# Side-chain swaps in a minibinder against Protein ninG

Target, Protein ninG: MLSKKKKPAKTSSTANLKKKLDAVFSQYIRLRDMIPNTTVFRCISCGLIKPITQADCGHYVNRQHMATRYSEINCNAQCRSCNRFDEGNIQGYRRGLVRKYGEKQILILEAMKYETRKYTAFEYEALIAHYKREVNRILKERNLTIKCLTE

Starting binder: MKLTKKEKKIYKKARKAYRESEKKTKKEYKKLKKELKHFGPEAQKIYLSIFIVEYHHKFQILLLNIQ

Computed backbone of the complex, before any changes:
């Protein structure tokens, strides 16, 4: 929109790292929420048990808000049906989070909506490496491959 | 999003805690970076990466414990 804003080179480099973190963080959240010794999960929004292959990494506070984009409270496994209808079944999501954490905690999370957070390339790289290690740890502990999320 | 008086107080408190945490962490990171200048570049990356990950998780714990 603005005719000339700057630092396009830094933005471009960070954008690639952001995509990498998004991908591995999503893998972590879906694996975290998979029920141990199964390949199913309970959707945070509707409460139904579904195959893990139908799970998205759902954001309660929208993913555009960087202060909560990689919050492990804000992100939970959510079925595609809920995620794709009317802002991801936001009322059901909120009820699920309130059951899990309580009303006050969700108000605190909602308050972060307008706080800003800028990640450096180094911060992205540190978190990417961290969540790769966490994904690998879960897969090893459960004798799974990453293909469990897509097959 | 219509907030009650109680909810507005919680919002204000949470936002203040977030900003104070960010400010403190930025200062601590700069201090750690100075202290690590005596180490080789690979060791510096390792310790700074550990700091980043620890802060990431400590912040989430902070949010859970706001009174």
């Amino acid at each position: 929109m603005l005719s000339k804003k700057k630092k396009p080179a830094k933005t471009s480099s960070t954008a690639n790292l952001k995509k990498k973190l998004d991908a591995v963080f999503s893998q972590y959240i879906r694996l975290r929420d998979m029920i141990p010794n199964t390949t199913v999960f309970r959707c945070i929004s509707c409460g139904l048990i579904k195959p893990i292959t139908q799970a998205d990494c759902g954001h309660y506070v929208n993913r555009q808000h960087m202060a909560t984009r990689y919050s492990e409270i804000n992100c939970n496994a959510q079925c595609r049906s809920c995620n794709r209808f009317d802002e991801g079944n936001i009322q059901g999501y909120r009820r699920g989070l309130v059951r899990k954490y309580g009303e006050k905690q969700i108000l605190i999370l909602e308050a972060m909506k307008y706080e800003t957070r800028k990640y450096t390339a180094f911060e992205y790289e540190a978190l990417i490496a961290h969540y790769k290690r966490e994904v690998n740890r879960i897969l090893k502990e459960r004798n799974l491959t990453i293909k469990c999320l897509t097959e | 999003m219509k907030l009650t008086k109680k909810e507005k107080k919680i919002y204000k408190k949470a936002r203040k805690a977030y900003r104070e945490s960010e400010k403190k962490t930025k200062k601590e990171y700069k201090k750690l970076k100075k202290e690590l200048k005596h180490f080789g570049p690979e060791a510096q990356k390792i310790y700074l990466s550990i700091f980043i990950v620890e802060y990431h998780h400590k912040f989430q714990i902070l949010l859970l414990n706001i009174q």

Every structure here was modelled, and every binding outcome was predicted from those models rather than measured.

## Y18F, E22I, I66V

On the binder's first helix, Y18 hydrogen-bonded to the target's T116 backbone and E22 formed a salt bridge with target R117, while I66 in the tail lay against target I108. The mutant was a poorer predicted binder. F18 still packed on target M112 and E115, and V66 kept its contacts, so the two lost polar links were the likely cost.

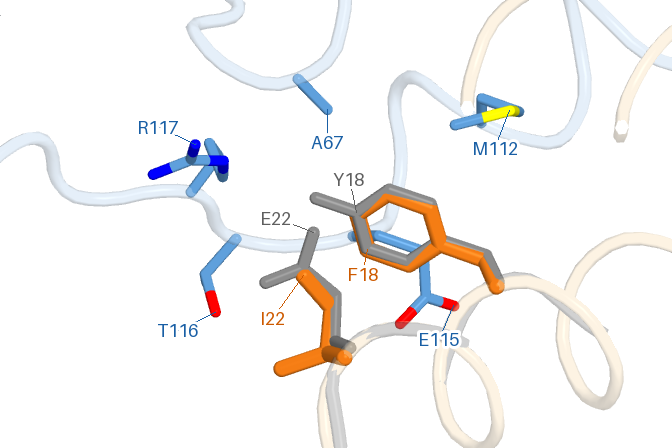
Y18F and E22I, with old side chains gray, new ones orange, and target residues including T116 and R117 blue. Only one of the repeated predictions is pictured each time, with dashes for its possible hydrogen bonds; some don't hold up in repeat predictions, and the text doesn't count them.

## E7L, Y11N, S49Q, H56W

Binder E7 and Y11 rested on target L107. On the second helix, S49 grazed target F122, and H56 hydrogen-bonded to target Y131 and the Y70 backbone. The calculation strongly disfavored these swaps. N11 reached only target A111, W56 lost the backbone bond, and neighboring binder H57 lost its contacts, perhaps displaced by the larger ring.

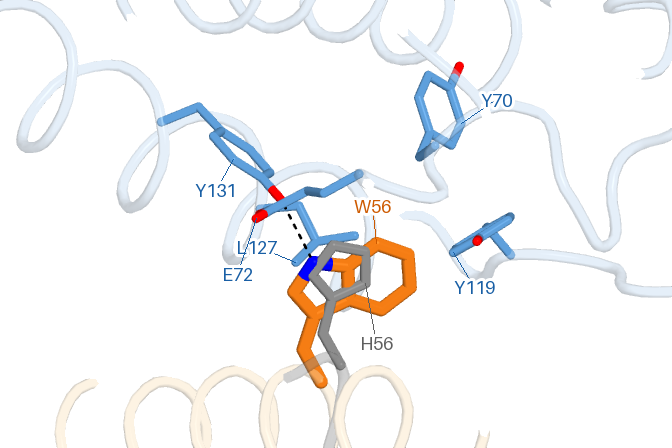
H56W among target Y70, Y119, L127 and Y131.

## I52R, H57R, L63N

Along the second helix, I52 touched target F122, E123 and A126, H57 hydrogen-bonded to target E72, and L63 covered target I108 and M112. This mutant came out far behind in the prediction. No reliable pose emerged; making two hydrophobic contact residues polar may have undermined the interface.

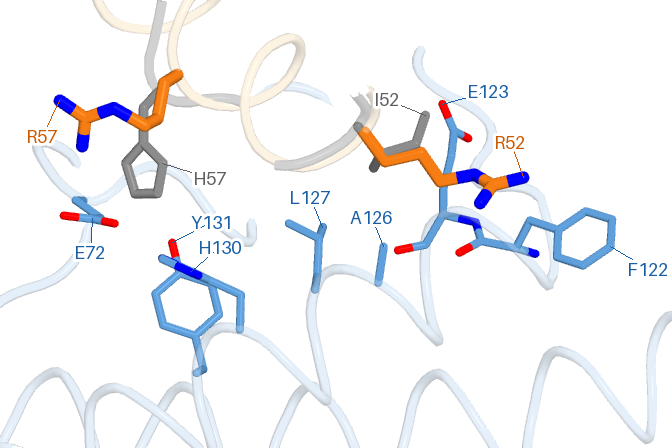
I52R and H57R with target E72, F122 and H130.

## I52V, L64A, I66V

These swaps shortened I52, L64 and I66, which touched target F122, Q105 and I108, respectively. Predicted binding was about the same. Both valines kept the old contacts and V52 added target L127, while A64 only brushed Q105. Modest trimming seemed tolerable, but the starting design remained the incumbent.

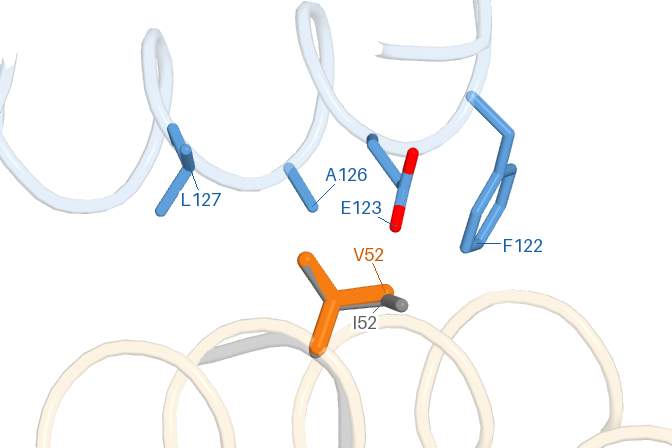
I52V beside target F122, E123, A126 and L127.

## I10L, Y47R, S49T, H56F

Binder I10 touched target L107, Y47 had no steady partner, S49 skimmed target A126, and H56 sat among target Y70, L127 and Y131. The modelled interaction got weaker. L10 and T49 gained packing, but F56 could not make histidine's hydrogen bonds, and binder Y18 lost its bond to target T116. No single swap could be blamed.

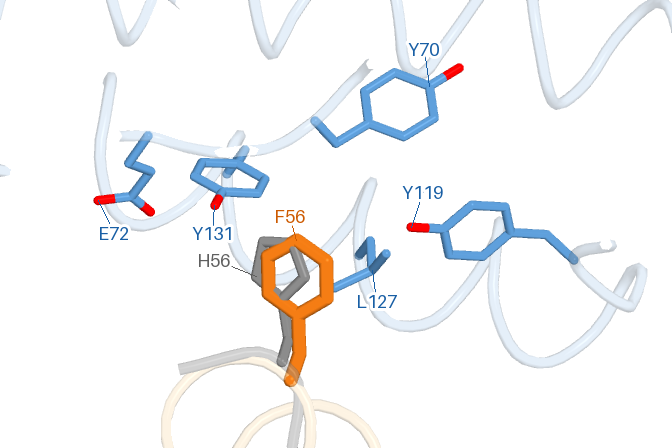
H56F among target Y70, L127 and Y131.

## A14W, E22Y, L48V, S49Y

The small binder residue A14 sat against target I108, E22 paired with target R117, and L48 and S49 lay by target F122. The result was a much poorer predicted binder, with no dependable placement. Tryptophan may have been too bulky for a space that had held a methyl group.

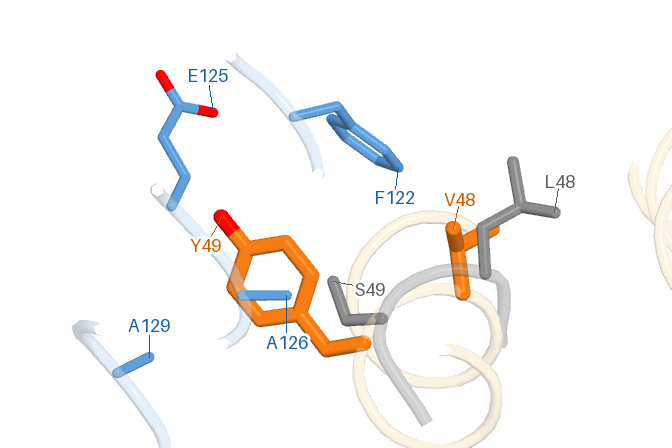
S49Y and L48V near target F122, E125 and A126.

## A14S, E22D, Y55E

Binder A14 touched target I108, E22 bridged to target R117, and Y55 grazed that same arginine. The mutant came out roughly level in the prediction and was not kept. S14, still small, retained its contact, whereas neither D22 nor E55 had a steady partner. The salt bridge therefore appeared dispensable.

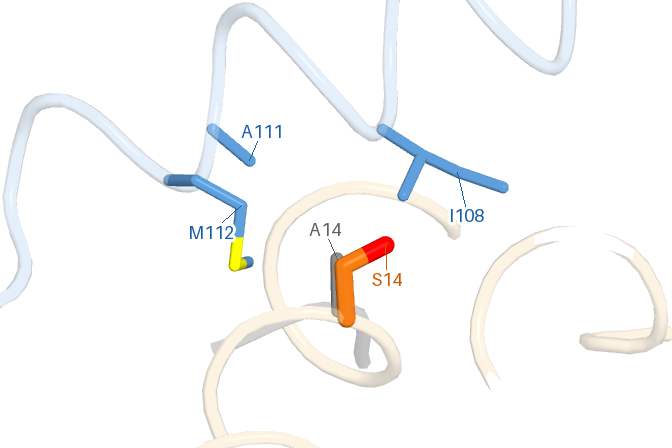
A14S beside target I108, A111 and M112.

## L48I, S49I, H56V, Q67D

Binder L48 and S49 bordered target F122, H56 lay against target Y70 and Y131, and the backbone of terminal Q67 bonded to target K104. The swaps were predicted to diminish binding greatly, and the pose was uncertain. Valine may have underfilled the site at 56, and three new beta-branched residues could have destabilized the helix.

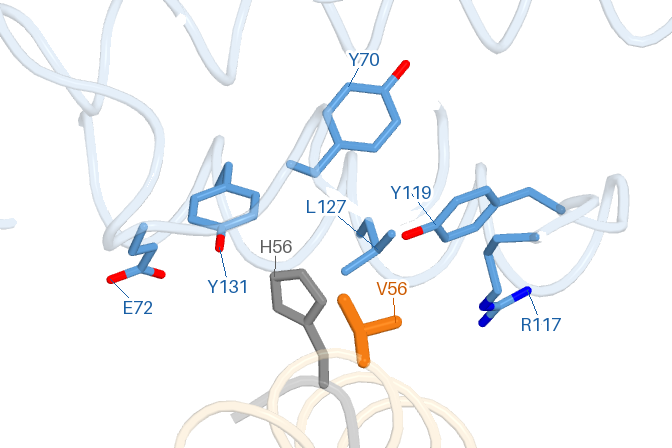
H56V with target Y70, L127 and Y131.

## Y29E, V53M, F59Y, I66E

Binder V53 and I66 packed against target H130 and I108, respectively, while Y29 and F59 only brushed target F122 and M112. The calculation heavily disfavored the mutant. Without a trustworthy pose the cause stayed unclear, though placing glutamates beside hydrophobic surfaces is often costly.

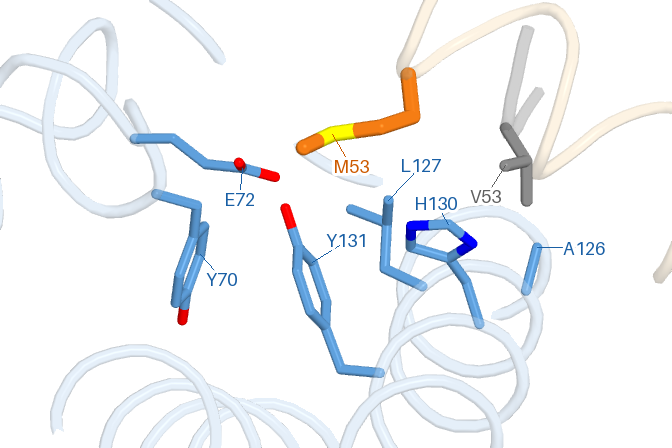
V53M near target A126, L127 and H130.

## Y11N, E22D, Q67F

The ring of binder Y11 spanned target L107, E110 and A111, while E22 and Q67 made polar links to target R117 and K104. Predicted binding fell sharply, and the binder found no convincing position. Since E22D had been tolerated earlier, suspicion fell on the short N11 or the bulky F67.

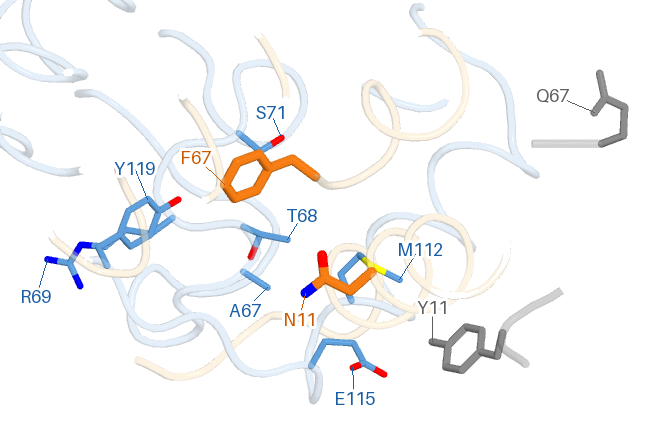
Y11N and Q67F, laid onto the incumbent's pose, with target residues including A67, M112 and E115.

## E7W, Y18K, E22W, Y55E

Binder E7 sat near the like-charged target E103, Y18 bonded to the target's T116 backbone, and E22 and Y55 lay by target R117. The modelled interaction became much weaker. W7 packed on target L107 and A111, but the T116 bond and R117 salt bridge vanished, and binder Y11 and R19 lost packing. Loosening along the first helix probably outweighed any relief of repulsion.

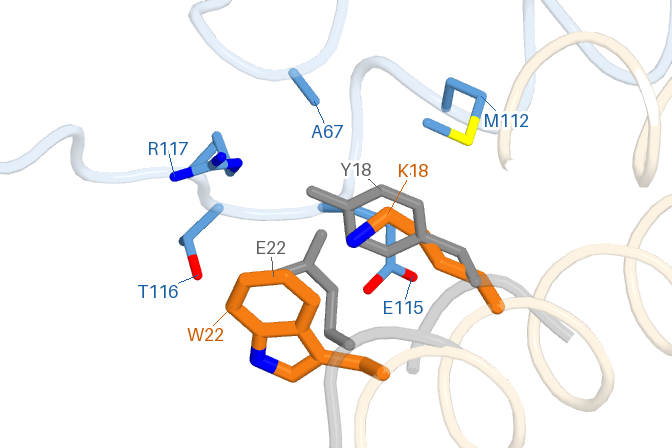
Y18K and E22W beside target M112, E115, T116 and R117.

## K45W, V53L, H56L, L64Y

All four positions lined the second helix: K45 met target F122, V53 met H130, H56 met Y70, L127 and Y131, and L64 met Q105. The mutant trailed far behind in the prediction. Its pose was too uncertain to interpret, although losing the ring at 56 while enlarging the other residues might have spoiled the fit.

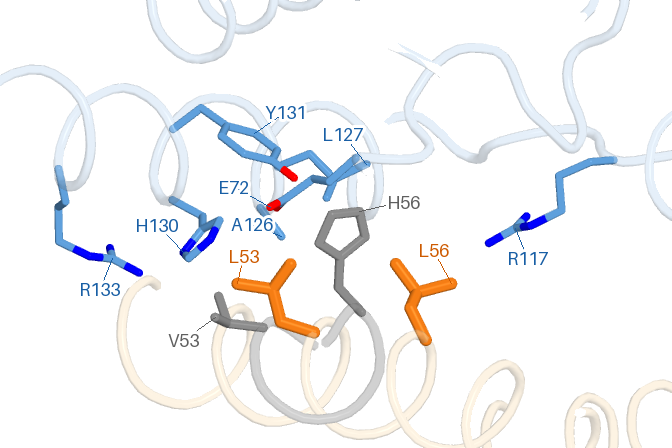
H56L and V53L near target L127, H130 and Y131.

## M1Q, Y11Q, E22Q, L64S

Binder M1 had no steady contact, Y11 covered target L107, E110 and A111, E22 paired with target R117, and L64 touched target Q105. This mutant was a better predicted binder and became the incumbent, carrying all four swaps forward.

Q11 kept packing on L107 and A111 and added a hydrogen bond to the L107 backbone. Q22 bonded to the target's T116 backbone, and binder I10 shifted from L107 onto target K104 and I108. Q1 and S64 made little or no contact. Glutamine's extra methylene may have given it the reach that asparagine lacked at 11, but no swap was tested alone.

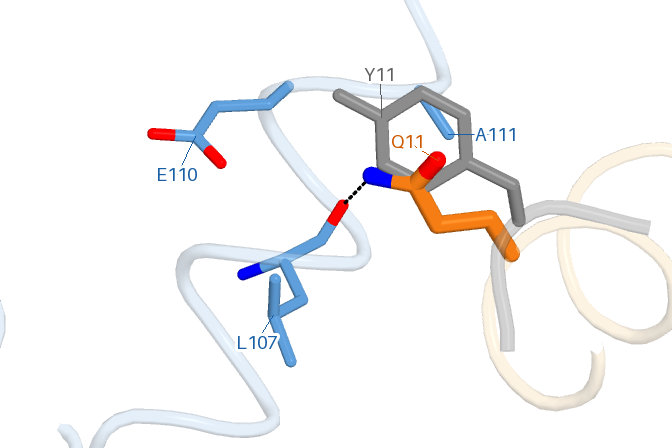
Y11Q beside target L107, E110 and A111.

## Y18F, L48W, H57N

In the new incumbent, Y18 bonded to the target's T116 backbone, L48 touched target F122, and H57 engaged target E72 and H130. The calculation disfavored the mutant by a wide margin. F18 and W48 kept their packing, but the bonds to T116 and E72 were gone and N57 scarcely reached H130. Those losses offered the likeliest explanation.

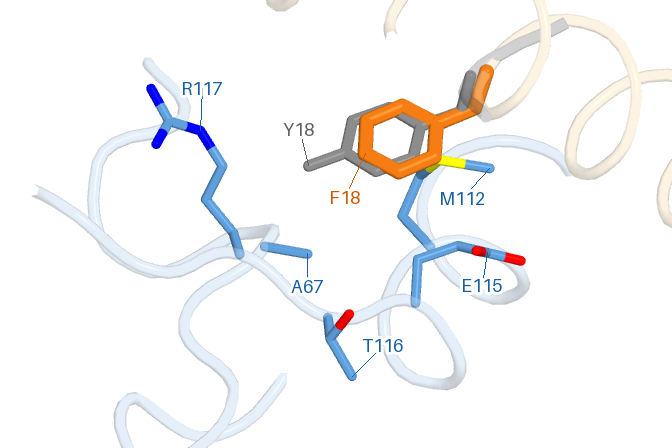
Y18F beside target M112, E115 and T116.

## Y29F, H56F, F59I

Binder Y29 grazed target F122, H56 hydrogen-bonded to target Y70 and Y131, and F59 had no steady partner. Together the swaps were predicted to boost binding, and all three joined the incumbent.

F29 now packed against F122, and F56 nestled among target Y70, Y119, L127 and Y131. I59 made no lasting contact, while binder R15 gained target M112. Aromatic packing plausibly compensated for the lost hydrogen bonds. However, H56F had also appeared in a disfavored mutant, so its companions or the changed background evidently mattered.

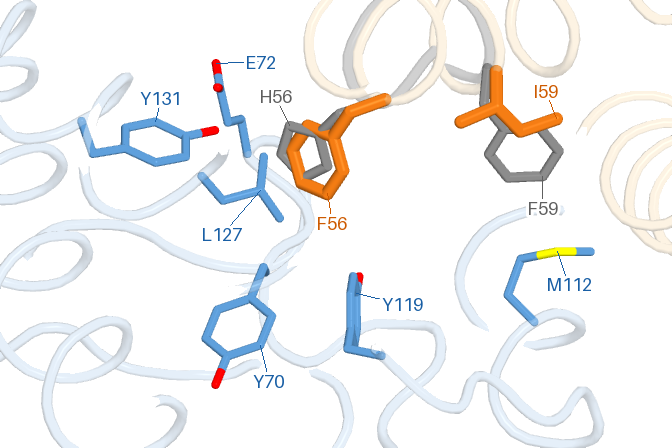
H56F and F59I with target Y70, M112, Y119, L127 and Y131.

## S21A, A43E, K45H

Binder S21 and A43 had no steady partners, and K45 leaned on target F122. The prediction hardly moved, so the incumbent stayed. H45 preserved the F122 contact, suggesting that lysine was not essential there. New contacts from binder Q22 to target R117 and from S64 to target Q105 brought no clear gain.

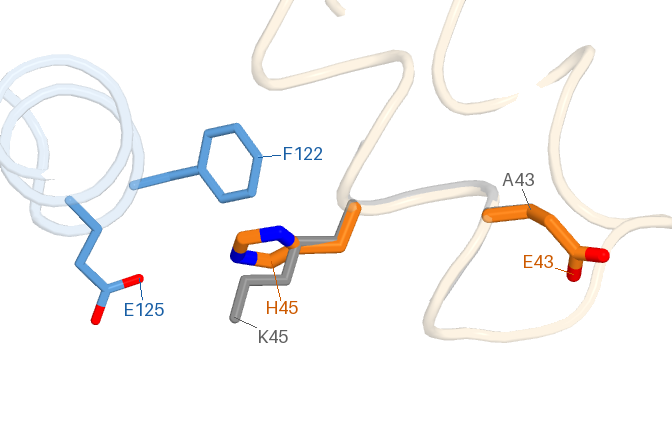
K45H and A43E with target F122 and E125.

## R15Y, Q22D, S49M

Binder R15 stretched across target A111, M112 and Y114 and formed a salt bridge with E115. Q22 by now only skimmed target T116 and R117, as S49 did target F122 and A126. The mutant was a far poorer predicted binder. M49 gained packing, but Y15 merely touched E115, and binder I10, R19 and F56 lost contacts. Removing arginine's reach and charge was a likely cause.

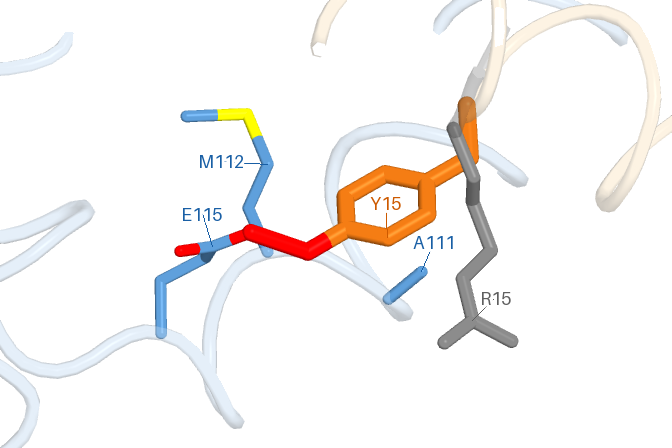
R15Y with target A111, M112 and E115, the old binder laid onto the new pose.

## A14L, R19N, I52L, F56Y

Binder A14 touched target I108, R19 formed a salt bridge with target E115, I52 lay on target F122, and F56 sat among the target's tyrosines. The modelled interaction weakened greatly, leaving no reliable pose. Crowding at 14 or 56 and the missing charge at 19 were all possible reasons.

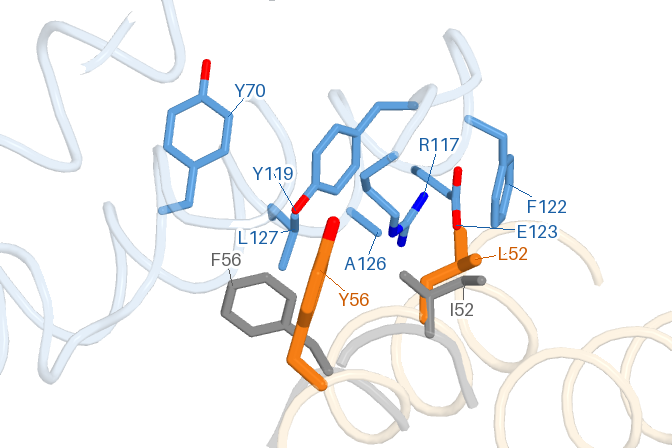
F56Y and I52L, laid onto the incumbent's pose, with target Y70, Y119, F122 and L127.

## The final design and what the predictions favored

The best design combined M1Q, Y11Q, E22Q and L64S with Y29F, H56F and F59I. It came out far ahead of the start in the prediction, with a confidently modelled interface.

Final binder: QKLTKKEKKIQKKARKAYRESQKKTKKEFKKLKKELKHFGPEAQKIYLSIFIVEYFHKIQILLSNIQ

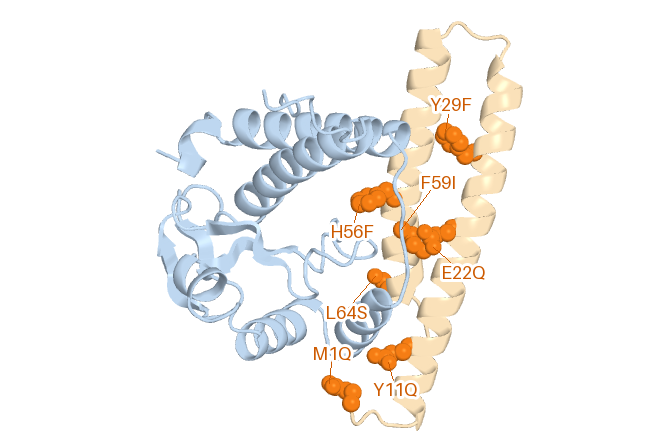
The final complex, with the target pale blue, the binder pale orange and side chains that differ from the start as orange spheres.

On the binder's first helix, the predictions favored glutamine at 11 reaching the target's L107 backbone, a small residue at 14 against target I108, and arginines at 15 and 19 pairing with target E115. Tyrosine remained preferred at 18, on target M112, although its hydrogen bond was absent from the final model. Position 22 did not need a charge.

Elsewhere they favored hydrophobic side chains at binder 29, 48 and 52 around target F122, at 53 against target H130, and at 63 and 66 over target I108. The best combination placed phenylalanine at 56 among the target's tyrosines and kept histidine at 57 for target E72 and H130.

The calculation disfavored mutants with bulk at binder 14, asparagine at 11, either arginine removed, polar residues at 52, 63 or 66, or a replacement for H57. The same held for tryptophan, tyrosine, valine or leucine at 56. Because swaps always came in groups, these preferences remained inferences about individual positions.